# Editing an antibody Fv against an ArsR family transcriptional regulator

The binder covers a largely acidic surface of an ArsR family transcriptional regulator. Helices rich in aspartate and glutamate lie beside strands and loops that offer backbone groups and small nonpolar patches, with arginines scattered among them.

Target: MHPTSDGANERAPDDGCSADGSGFADAAKAVPEPVRRLIRGTHNDRGLGLLLTIDDRGGVPVRELLRDDLCESDLHGLCGELRAAGLLEPYEVAGERGYRTTETAHEALERLHAT

Starting design: VH: EVQLVQSGPELKKPGASVKVSCKASGYLDSRDLINWVRQAPGQGLEWMGWIRLGSGRTTYADDFKGRFVFSLDTSVSTAYLQISSLKAEDTAVYYCERRGGTFNWGQGTLVTVSS VL: DIQVTQSPSSLSASVGDRVTITCITSTDVKKWLNWYQQKPGKVPKLLISGASSLQPGVPSRFSGSGSGTDFTLTISSLQPEDVATYYCLQDYSYILTFGQGTKVEIK

Computed backbone of the complex, before any changes:
């Protein structure tokens, strides 16, 4: 409501407030883009841990990712999410079906290690 | 398939330096690793550390921090191990191992340090 | 660093015997333990990755088991060509550690 009351939209008029948050998005550019993609594409420690495990080894067969502490459905879900985010890709390891990190994910992880 | 060919045997005096080369044939991905492994005469295998092919990032086992330096020359697909201030206890066979889609060993390089 | 203790340091057995080699790690390494074979005068060869995953071309008489801190390599029926030194390697952390090795000989 401009003069006296708010209508359907209760937002204040624009007094230097960006509706899309572009000022904060600009601040995020201090972080390299591959790292920002890693952050946006992972949601929990299990996803990040899976990427690190695979990246540290250059690639891992699916059979070796099936562990006592990670059930098969959870593994497939995590791998699917990471592939959809462009962080993981299929990769043959020692003659077996497996995964490796994408170049984007690898670059992001390498930058985190370099700090 | 990737093959690793190492430089020939070295005979050195204490206090000298040596640089062992490990030249790869075939494709090497930036996400691959080169491990360095030492085996003193009649002794077991010792992991020395690794180097990441794309970034050159290194990790050294505690006993190998200091006089041991891994490096790369990607223009000739070659990894190097440099040992400075050689001691008699450095007498060993030094292996490189590539980890990626396949696990490949070099043939080993004997370094002998003798007065 | 994670310590890896391999036992026995050597053994002598007859052709056809069942041979068992153990590795014990100082901390939980999950399934990230590899087994290597080194025949005299040869380069090491990866036999088993991930505690139990047999590498292509490795005879089925070799098997690996275990998780956590206790791991076993088994040769179900020892053959003359299995004379070698066997090493485990923990591959859980960024710092890898070999066991001391087990020399296997034929009586």
């Amino acid at each position: 409501m401009h003069p006296t009351s708010d209508g359907a939209n209760e937002r204040a008029p624009d007094d230097g407030c960006s509706a899309d948050g572009s000022g904060f998005a600009d601040a995020a550019k201090a972080v390299p883009e591959p790292v920002r993609r890693l952050i946006r594409g992972t949601h929990n420690d299990r996803g990040l841990g899976l990427l690190l495990t695979i990246d540290d080894r250059g690639g891992v067969p699916v059979r070796e990712l099936l562990r006592d502490d990670l059930c098969e459905s959870d593994l497939h879900g995590l791998c699917g999410e990471l592939r959809a985010a462009g962080l993981l890709e299929p990769y043959e390891v020692a003659g077996e079906r497996g995964y490796r990190t994408t170049e984007t994910a690898h670059e992001a992880l390498e930058r985190l290690h370099a700090t | 398939e990737v093959q690793l060919v190492q430089s020939g045997p070295e005979l050195k005096k204490p206090g000298a330096s040596v640089k062992v080369s490990c030249k790869a044939s075939g494709y090497l991905d930036s996400r691959d690793l080169i491990n360095w492994v030492r085996q003193a005469p009649g002794q077991g295998l010792e992991w020395m550390g690794w180097i990441r092919l794309g970034s050159g990032r290194t990790t050294y086992a505690d006993d190998f921090k200091g006089r041991f330096v891994f490096s790369l020359d990607t223009s000739v697909s070659t990894a190097y191990l440099q040992i400075s201030s050689l001691k008699a206890e450095d007498t060993a066979v030094y292996y490189c191992e590539r980890r990626g889609g396949t696990f490949n060993w070099g043939q080993g390089t004997l370094v002998t340090v003798s007065s | 660093d994670i310590q890896v203790t391999q036992s026995p340091s050597s053994l002598s057995a007859s052709v056809g015997d069942r041979v068992t080699i153990t590795c014990i790690t100082s901390t939980d390494v999950k399934k990230w333990l590899n087994w290597y074979q080194q025949k005299p005068g040869k380069v090491p060869k990866l036999l088993i990755s991930g505690a139990s995953s047999l590498q292509p071309g490795v005879p089925s008489r070799f098997s690996g088991s275990g998780s956590g801190t206790d791991f076993t390599l088994t040769i179900s029926s020892l053959q003359p060509e299995d004379v070698a030194t066997y090493y485990c390697l923990q591959d859980y952390s960024y710092i890898l550690t070999f066991g001391q090795g087990t020399k296997v000989e034929i009586k």

Every structure and outcome here reflects a model's prediction, not an experiment. Binder residues are marked VH or VL and numbered sequentially along each chain; unmarked residues are the target's. Each round edits the incumbent, the best design so far, and its edits carry forward only if the variant ranks higher.

## Round 1: VH R to Q at position 31, VL W to K at position 32

Q: VH R31 forms salt bridges with E89 and E103, while VL W32 rests against target T53, R57 and V60. Which is predicted to bind more tightly, variant or incumbent?

A: The incumbent, by far. The variant has no reliable pose, possibly because it gives up both charge pairing and aromatic packing.

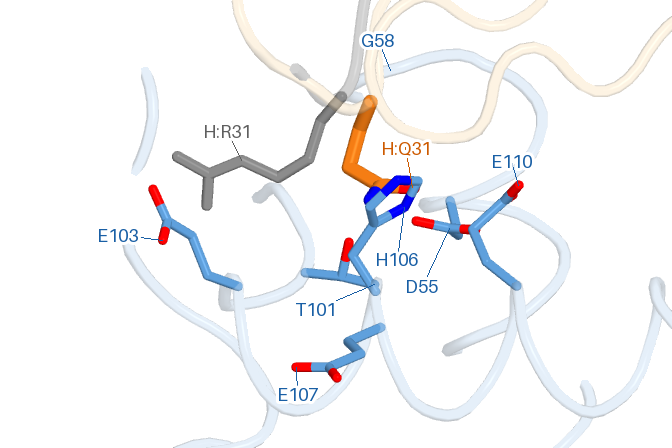
VH R to Q at position 31, overlaid on the incumbent's pose near E103 and H106, with the old side chain gray, the new orange and target residues blue. In every panel, a dashed line is a polar contact in that particular model; a bond that most other predictions lack is treated as absent in the text.

## Round 2: VH D to N at position 32, VL Y to N at position 94

Q: VH D32 grazes Y91; VL Y94 hydrogen-bonds to D56 and leans on H113. In which direction do these edits push predicted binding?

A: Nowhere much, so the incumbent stays. VH N32 makes no lasting contact and VL N94 only brushes D56, suggesting that neither original side chain is essential.

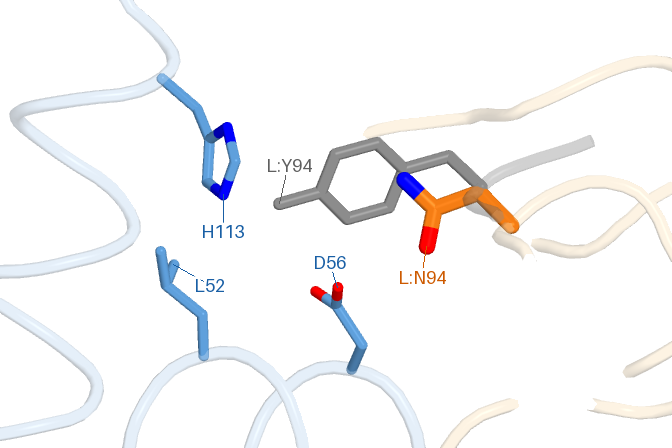
VL Y to N at position 94, near D56 and H113.

## Round 3: VH R to K at position 57, VL Y to F at position 94

Q: VH R57 pairs with E110, VL Y94 hydrogen-bonds to D56, and both touch H113. Do these edits affect binding?

A: They seem to: predicted binding weakens sharply. Lysine keeps the charge and phenylalanine the ring, and without a trustworthy pose, contacts cannot explain the loss.

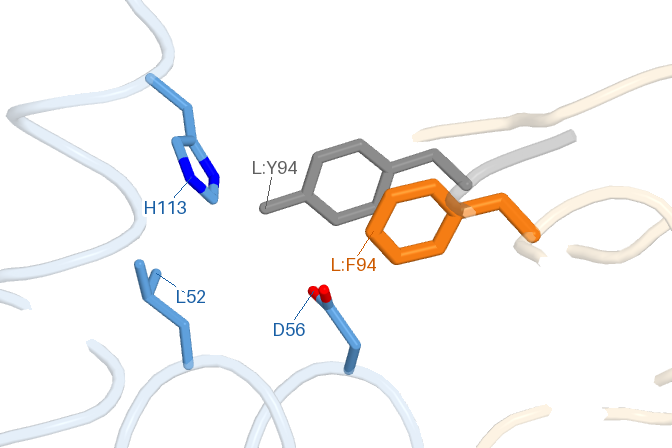
VL Y to F at position 94, near D56 and H113.

## Round 4: VH R to H at position 31, VH G to L at position 101

Q: VH R31 pairs with E89 and E103; the VH G101 backbone hydrogen-bonds to Y91 and A94. Is the variant or the incumbent expected to bind more tightly?

A: The incumbent, by a wide margin, and the variant's placement is uncertain. Mostly neutral histidine may replace arginine poorly, and leucine may crowd the target.

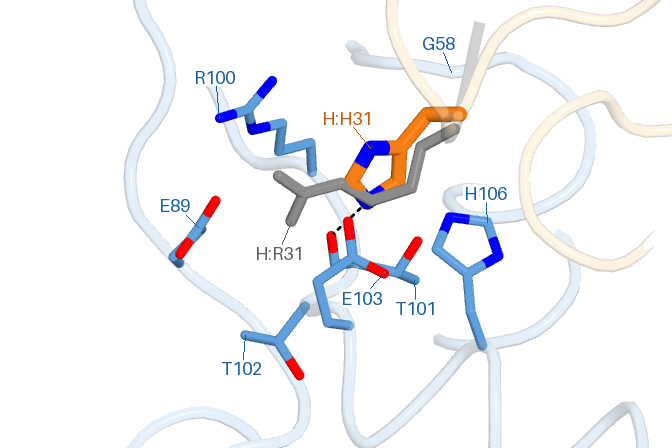
VH R to H at position 31, near E89, R100 and E103.

## Round 5: VH R to K at position 52, VH G to A at position 101

Q: VH R52 bridges D55 and E110, while VH G101 bonds to Y91 and A94. Which way do these edits push predicted binding?

A: Steeply downward, leaving no dependable pose. Even a methyl group can disturb a loop shaped by glycine, though either edit could be responsible.

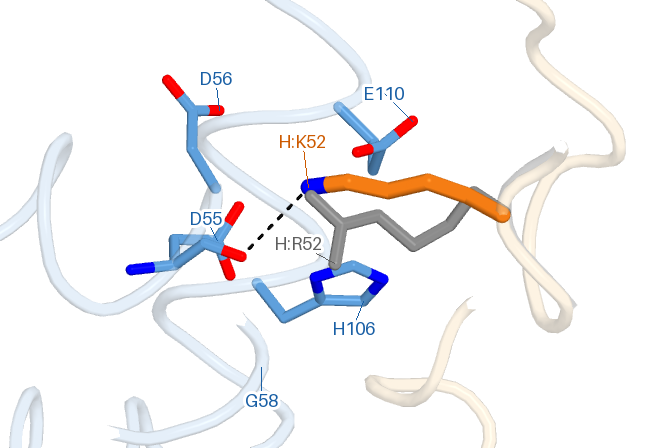
VH R to K at position 52, near D55 and E110.

## Round 6: VH R to K at position 52, VH G to S at position 100

Q: VH R52 pairs with D55 and E110; VH G100 skims Y91 and V93. Do these edits alter predicted binding?

A: They don't appear to, and neither is kept. VH K52 pairs with D55, D56 and E110, and the VH S100 backbone bonds to Y91 as VH G101 loses its hydrogen bonds. Lysine seems tolerable, casting suspicion on the alanine in round 5.

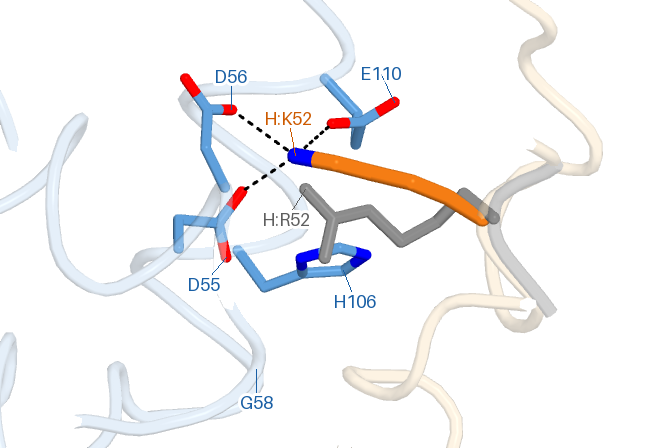
VH R to K at position 52, near D55, D56 and E110.

## Round 7: VH S to T at position 55, VH G to W at position 101

Q: VH S55 hydrogen-bonds to E110, and VH G101 to Y91 and A94. Which is the tighter predicted binder, variant or incumbent?

A: The incumbent, by a long way. The variant cannot be placed reliably. Tryptophan's bulk is a plausible cause, but the threonine is not tested separately.

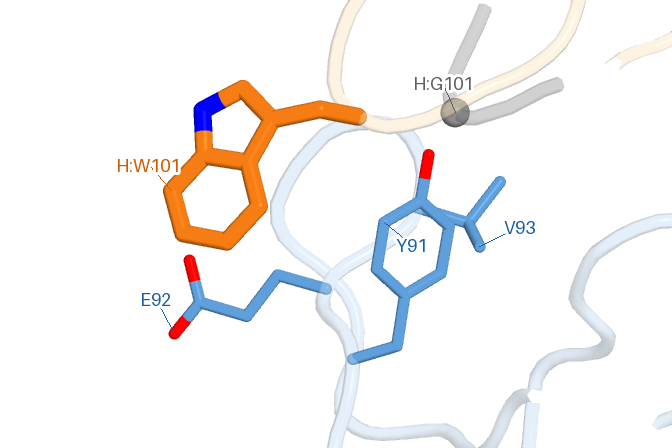
VH G to W at position 101, near Y91 and V93.

## Round 8: VL Y to K at position 92, VL I to P at position 95

Q: VL Y92 grazes target R57, and VL I95 has no consistent contact. In which direction does predicted binding move?

A: Upward, and both edits carry forward. The VL K92 backbone hydrogen-bonds to target R57, although VL K31 loses its salt bridge to D68. VL P95 makes no lasting contact but may stiffen CDR-L3 in a useful shape.

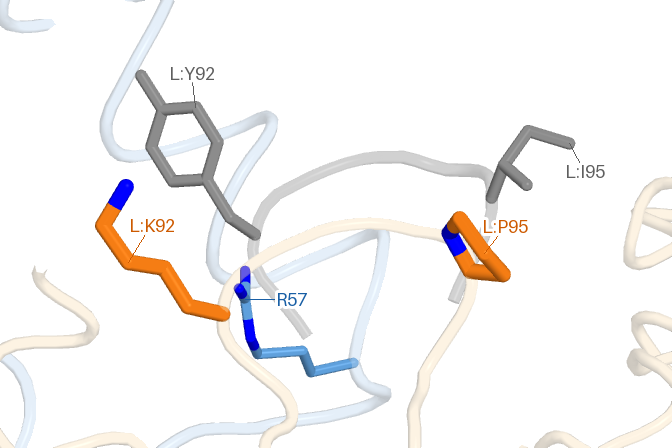
VL Y to K at position 92 and I to P at position 95, with target R57.

## Round 9: VH L to V at position 53, VL K to H at position 31

Q: VH L53 lacks a regular target partner, while VL K31 lies against R67. Do these edits affect binding?

A: They seem to: predicted binding improves, and both are kept. VL H31 touches R67 and hydrogen-bonds to the E64 backbone, while VH V53 gains no partner. Removing a positive charge beside R67 may help.

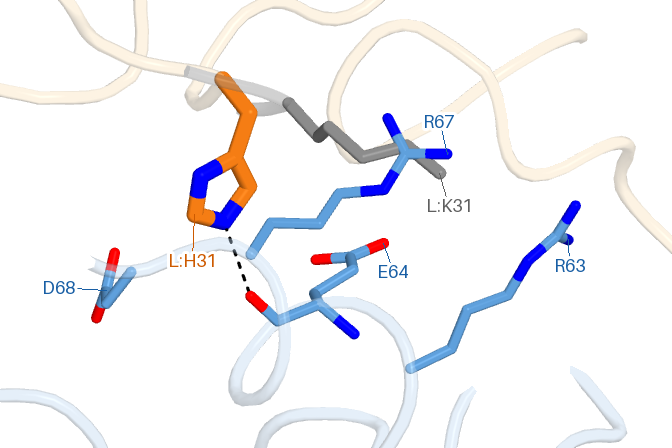
VL K to H at position 31, near E64 and R67.

## Round 10: VH R to T at position 52, VH G to M at position 101

Q: VH R52 bridges D55 and E110; VH G101 bonds to Y91 and A94. Which is modelled to bind more tightly, variant or incumbent?

A: The incumbent, by far. VH T52 hydrogen-bonds to E110 but loses D55, and VH M101 holds Y91 but loses A94. The missing salt bridges probably contribute.

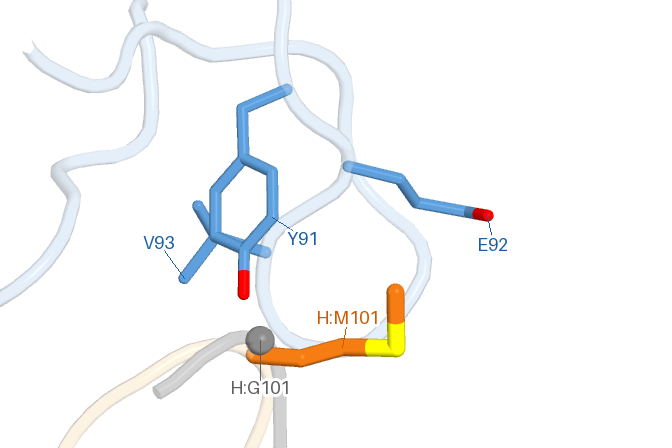
VH G to M at position 101, near Y91 and V93.

## Round 11: VH R to Y at position 31, VL S to N at position 49

Q: VH R31 pairs with E89 and E103; framework residue VL S49 hydrogen-bonds to E64. Where do these edits push predicted binding?

A: Far downward, with no credible pose. Tyrosine cannot replace arginine's salt bridges, which may account for the drop.

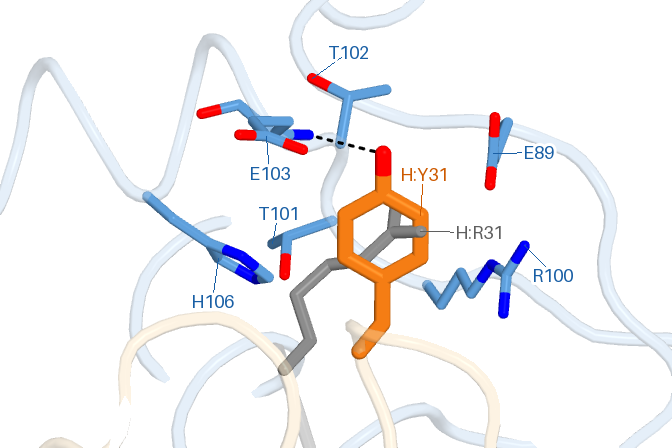
VH R to Y at position 31, near E89 and E103.

## Round 12: VH F to P at position 103, VL H to R at position 31

Q: VH F103 has no persistent target contact; VL H31 touches E64 and R67. Do these edits change binding?

A: They seem to: predicted binding weakens. VL R31 puts a positive charge beside R67, probably repelling it. VH P103 brushes A94 and may reshape CDR-H3, where VH G101 loses its hydrogen bonds.

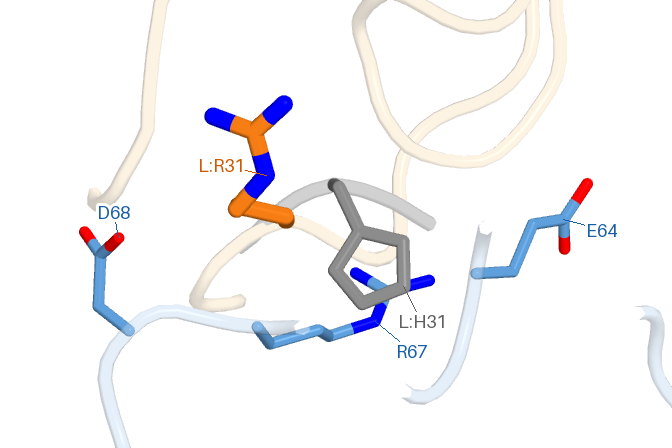
VL H to R at position 31, near E64 and R67.

## Round 13: VH R to Y at position 31, VH L to Y at position 33

Q: VH R31 bridges E89 and E103, and VH L33 just reaches D56. Between variant and incumbent, which has the stronger predicted binding?

A: The incumbent, by a large margin. The variant's pose is unresolved, perhaps because CDR-H1 loses a charge while taking on two bulky rings.

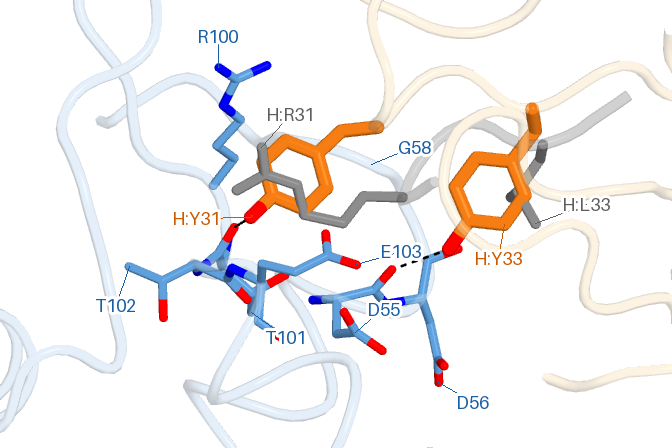
VH R to Y at position 31 and L to Y at position 33, near D56, R100 and E103.

## Round 14: VH R to H at position 57, VL Q to K at position 55

Q: VH R57 pairs with E110 and leans on H113; VL Q55 skims A94. Which way does predicted binding go?

A: Downward. VL K55 gains salt bridges to E64 and E96, but VH H57 scarcely reaches E110. The new pairs apparently fail to offset the lost one.

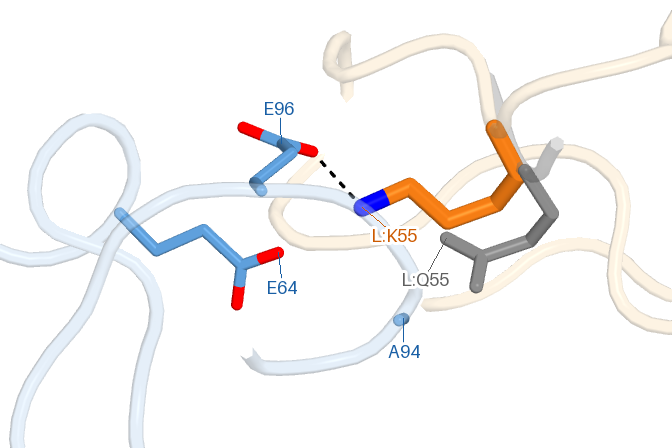
VL Q to K at position 55, near E64 and E96.

## Round 15: VH D to Q at position 29, VH R to N at position 31

Q: VH D29 pairs with R100, and VH R31 with E89 and E103. Do these edits affect binding?

A: They seem to: predicted binding weakens greatly. VH Q29 hydrogen-bonds to R100 and VH N31 to T101, while VH R52 and VH R57 lose their salt bridges to E110. Neutral hydrogen bonds look like poor substitutes for charge pairs here.

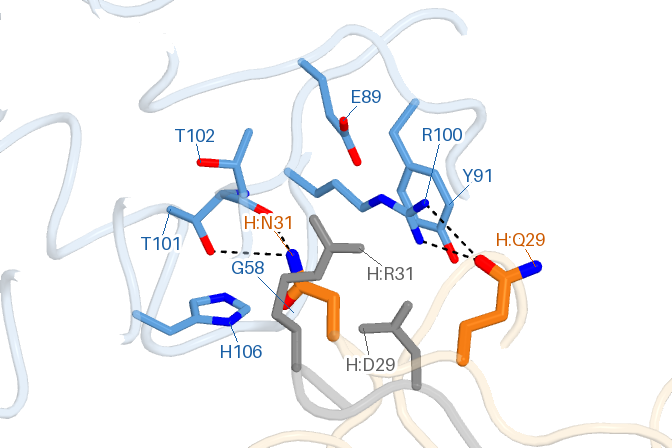
VH D to Q at position 29 and R to N at position 31, near R100 and T101.

## Round 16: VH D to Y at position 29, VL S to Y at position 49

Q: VH D29 pairs with R100; VL S49 hydrogen-bonds to E64. Which is predicted to hold the target more tightly, variant or incumbent?

A: The incumbent. VL Y49 settles against P61, E64 and A94, but VH Y29 only grazes R100. Losing the salt bridge may outweigh the added packing.

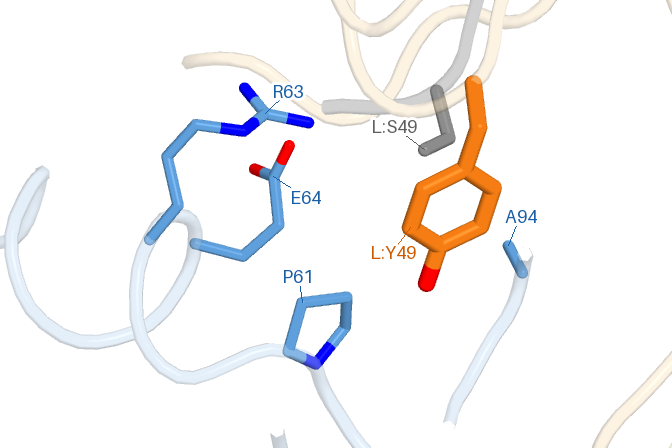
VL S to Y at position 49, near P61, E64 and A94.

## Round 17: VL H to S at position 31, VL S to H at position 49

Q: VL H31 touches E64 and R67, and VL S49 hydrogen-bonds to E64. In which direction do these edits push predicted binding?

A: Upward, and both are kept. VL S31 only brushes R63 and E64, while VL H49 nestles against P61 and A94 and bonds to R63 through its own backbone. VL G50 and VL S52 also gain hydrogen bonds to R63, suggesting that CDR-L2 fits more closely.

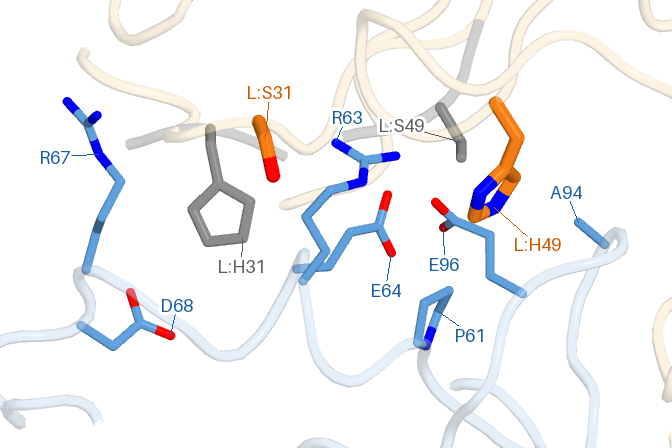
VL H to S at position 31 and S to H at position 49, near P61, R63, E64 and A94.

## The best design

The round 17 variant is the best overall, with far better predicted binding than the start. It carries VH V53, VL S31, VL H49, VL K92 and VL P95.

Final design: VH: EVQLVQSGPELKKPGASVKVSCKASGYLDSRDLINWVRQAPGQGLEWMGWIRVGSGRTTYADDFKGRFVFSLDTSVSTAYLQISSLKAEDTAVYYCERRGGTFNWGQGTLVTVSS VL: DIQVTQSPSSLSASVGDRVTITCITSTDVKSWLNWYQQKPGKVPKLLIHGASSLQPGVPSRFSGSGSGTDFTLTISSLQPEDVATYYCLQDKSYPLTFGQGTKVEIK

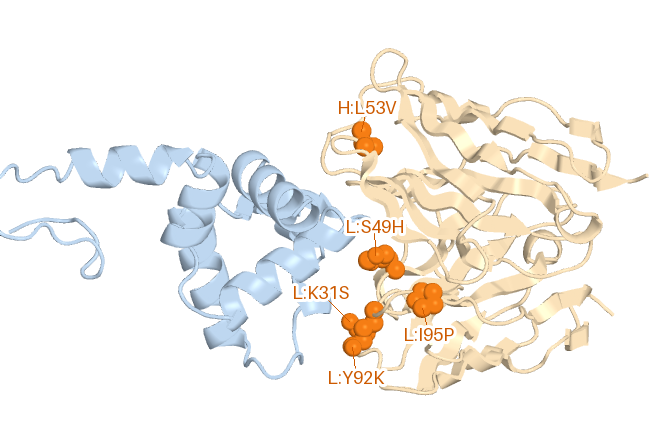
The final complex, with the target pale blue, the binder pale orange and side chains that differ from the start as orange spheres.

## What this target wants

Because the edits come in pairs, individual preferences are inferences. On VH, the predictions favor matched charges: VH R31 against E89 and E103, VH D29 against R100, VH R57 against E110, and arginine or possibly lysine at VH position 52 between D55 and E110. They also favor glycine at VH position 101, where every variant with a side chain fares far worse.

On VL, they favor packing and hydrogen bonds: VL W32 over target T53, R57 and V60, VL K92 together with VL P95, and a small VL S31 together with the ring of VL H49 against P61 and A94. They argue against neutralizing the VH salt bridges, enlarging VH G101, or placing a positive side chain at VL position 31 beside target R67.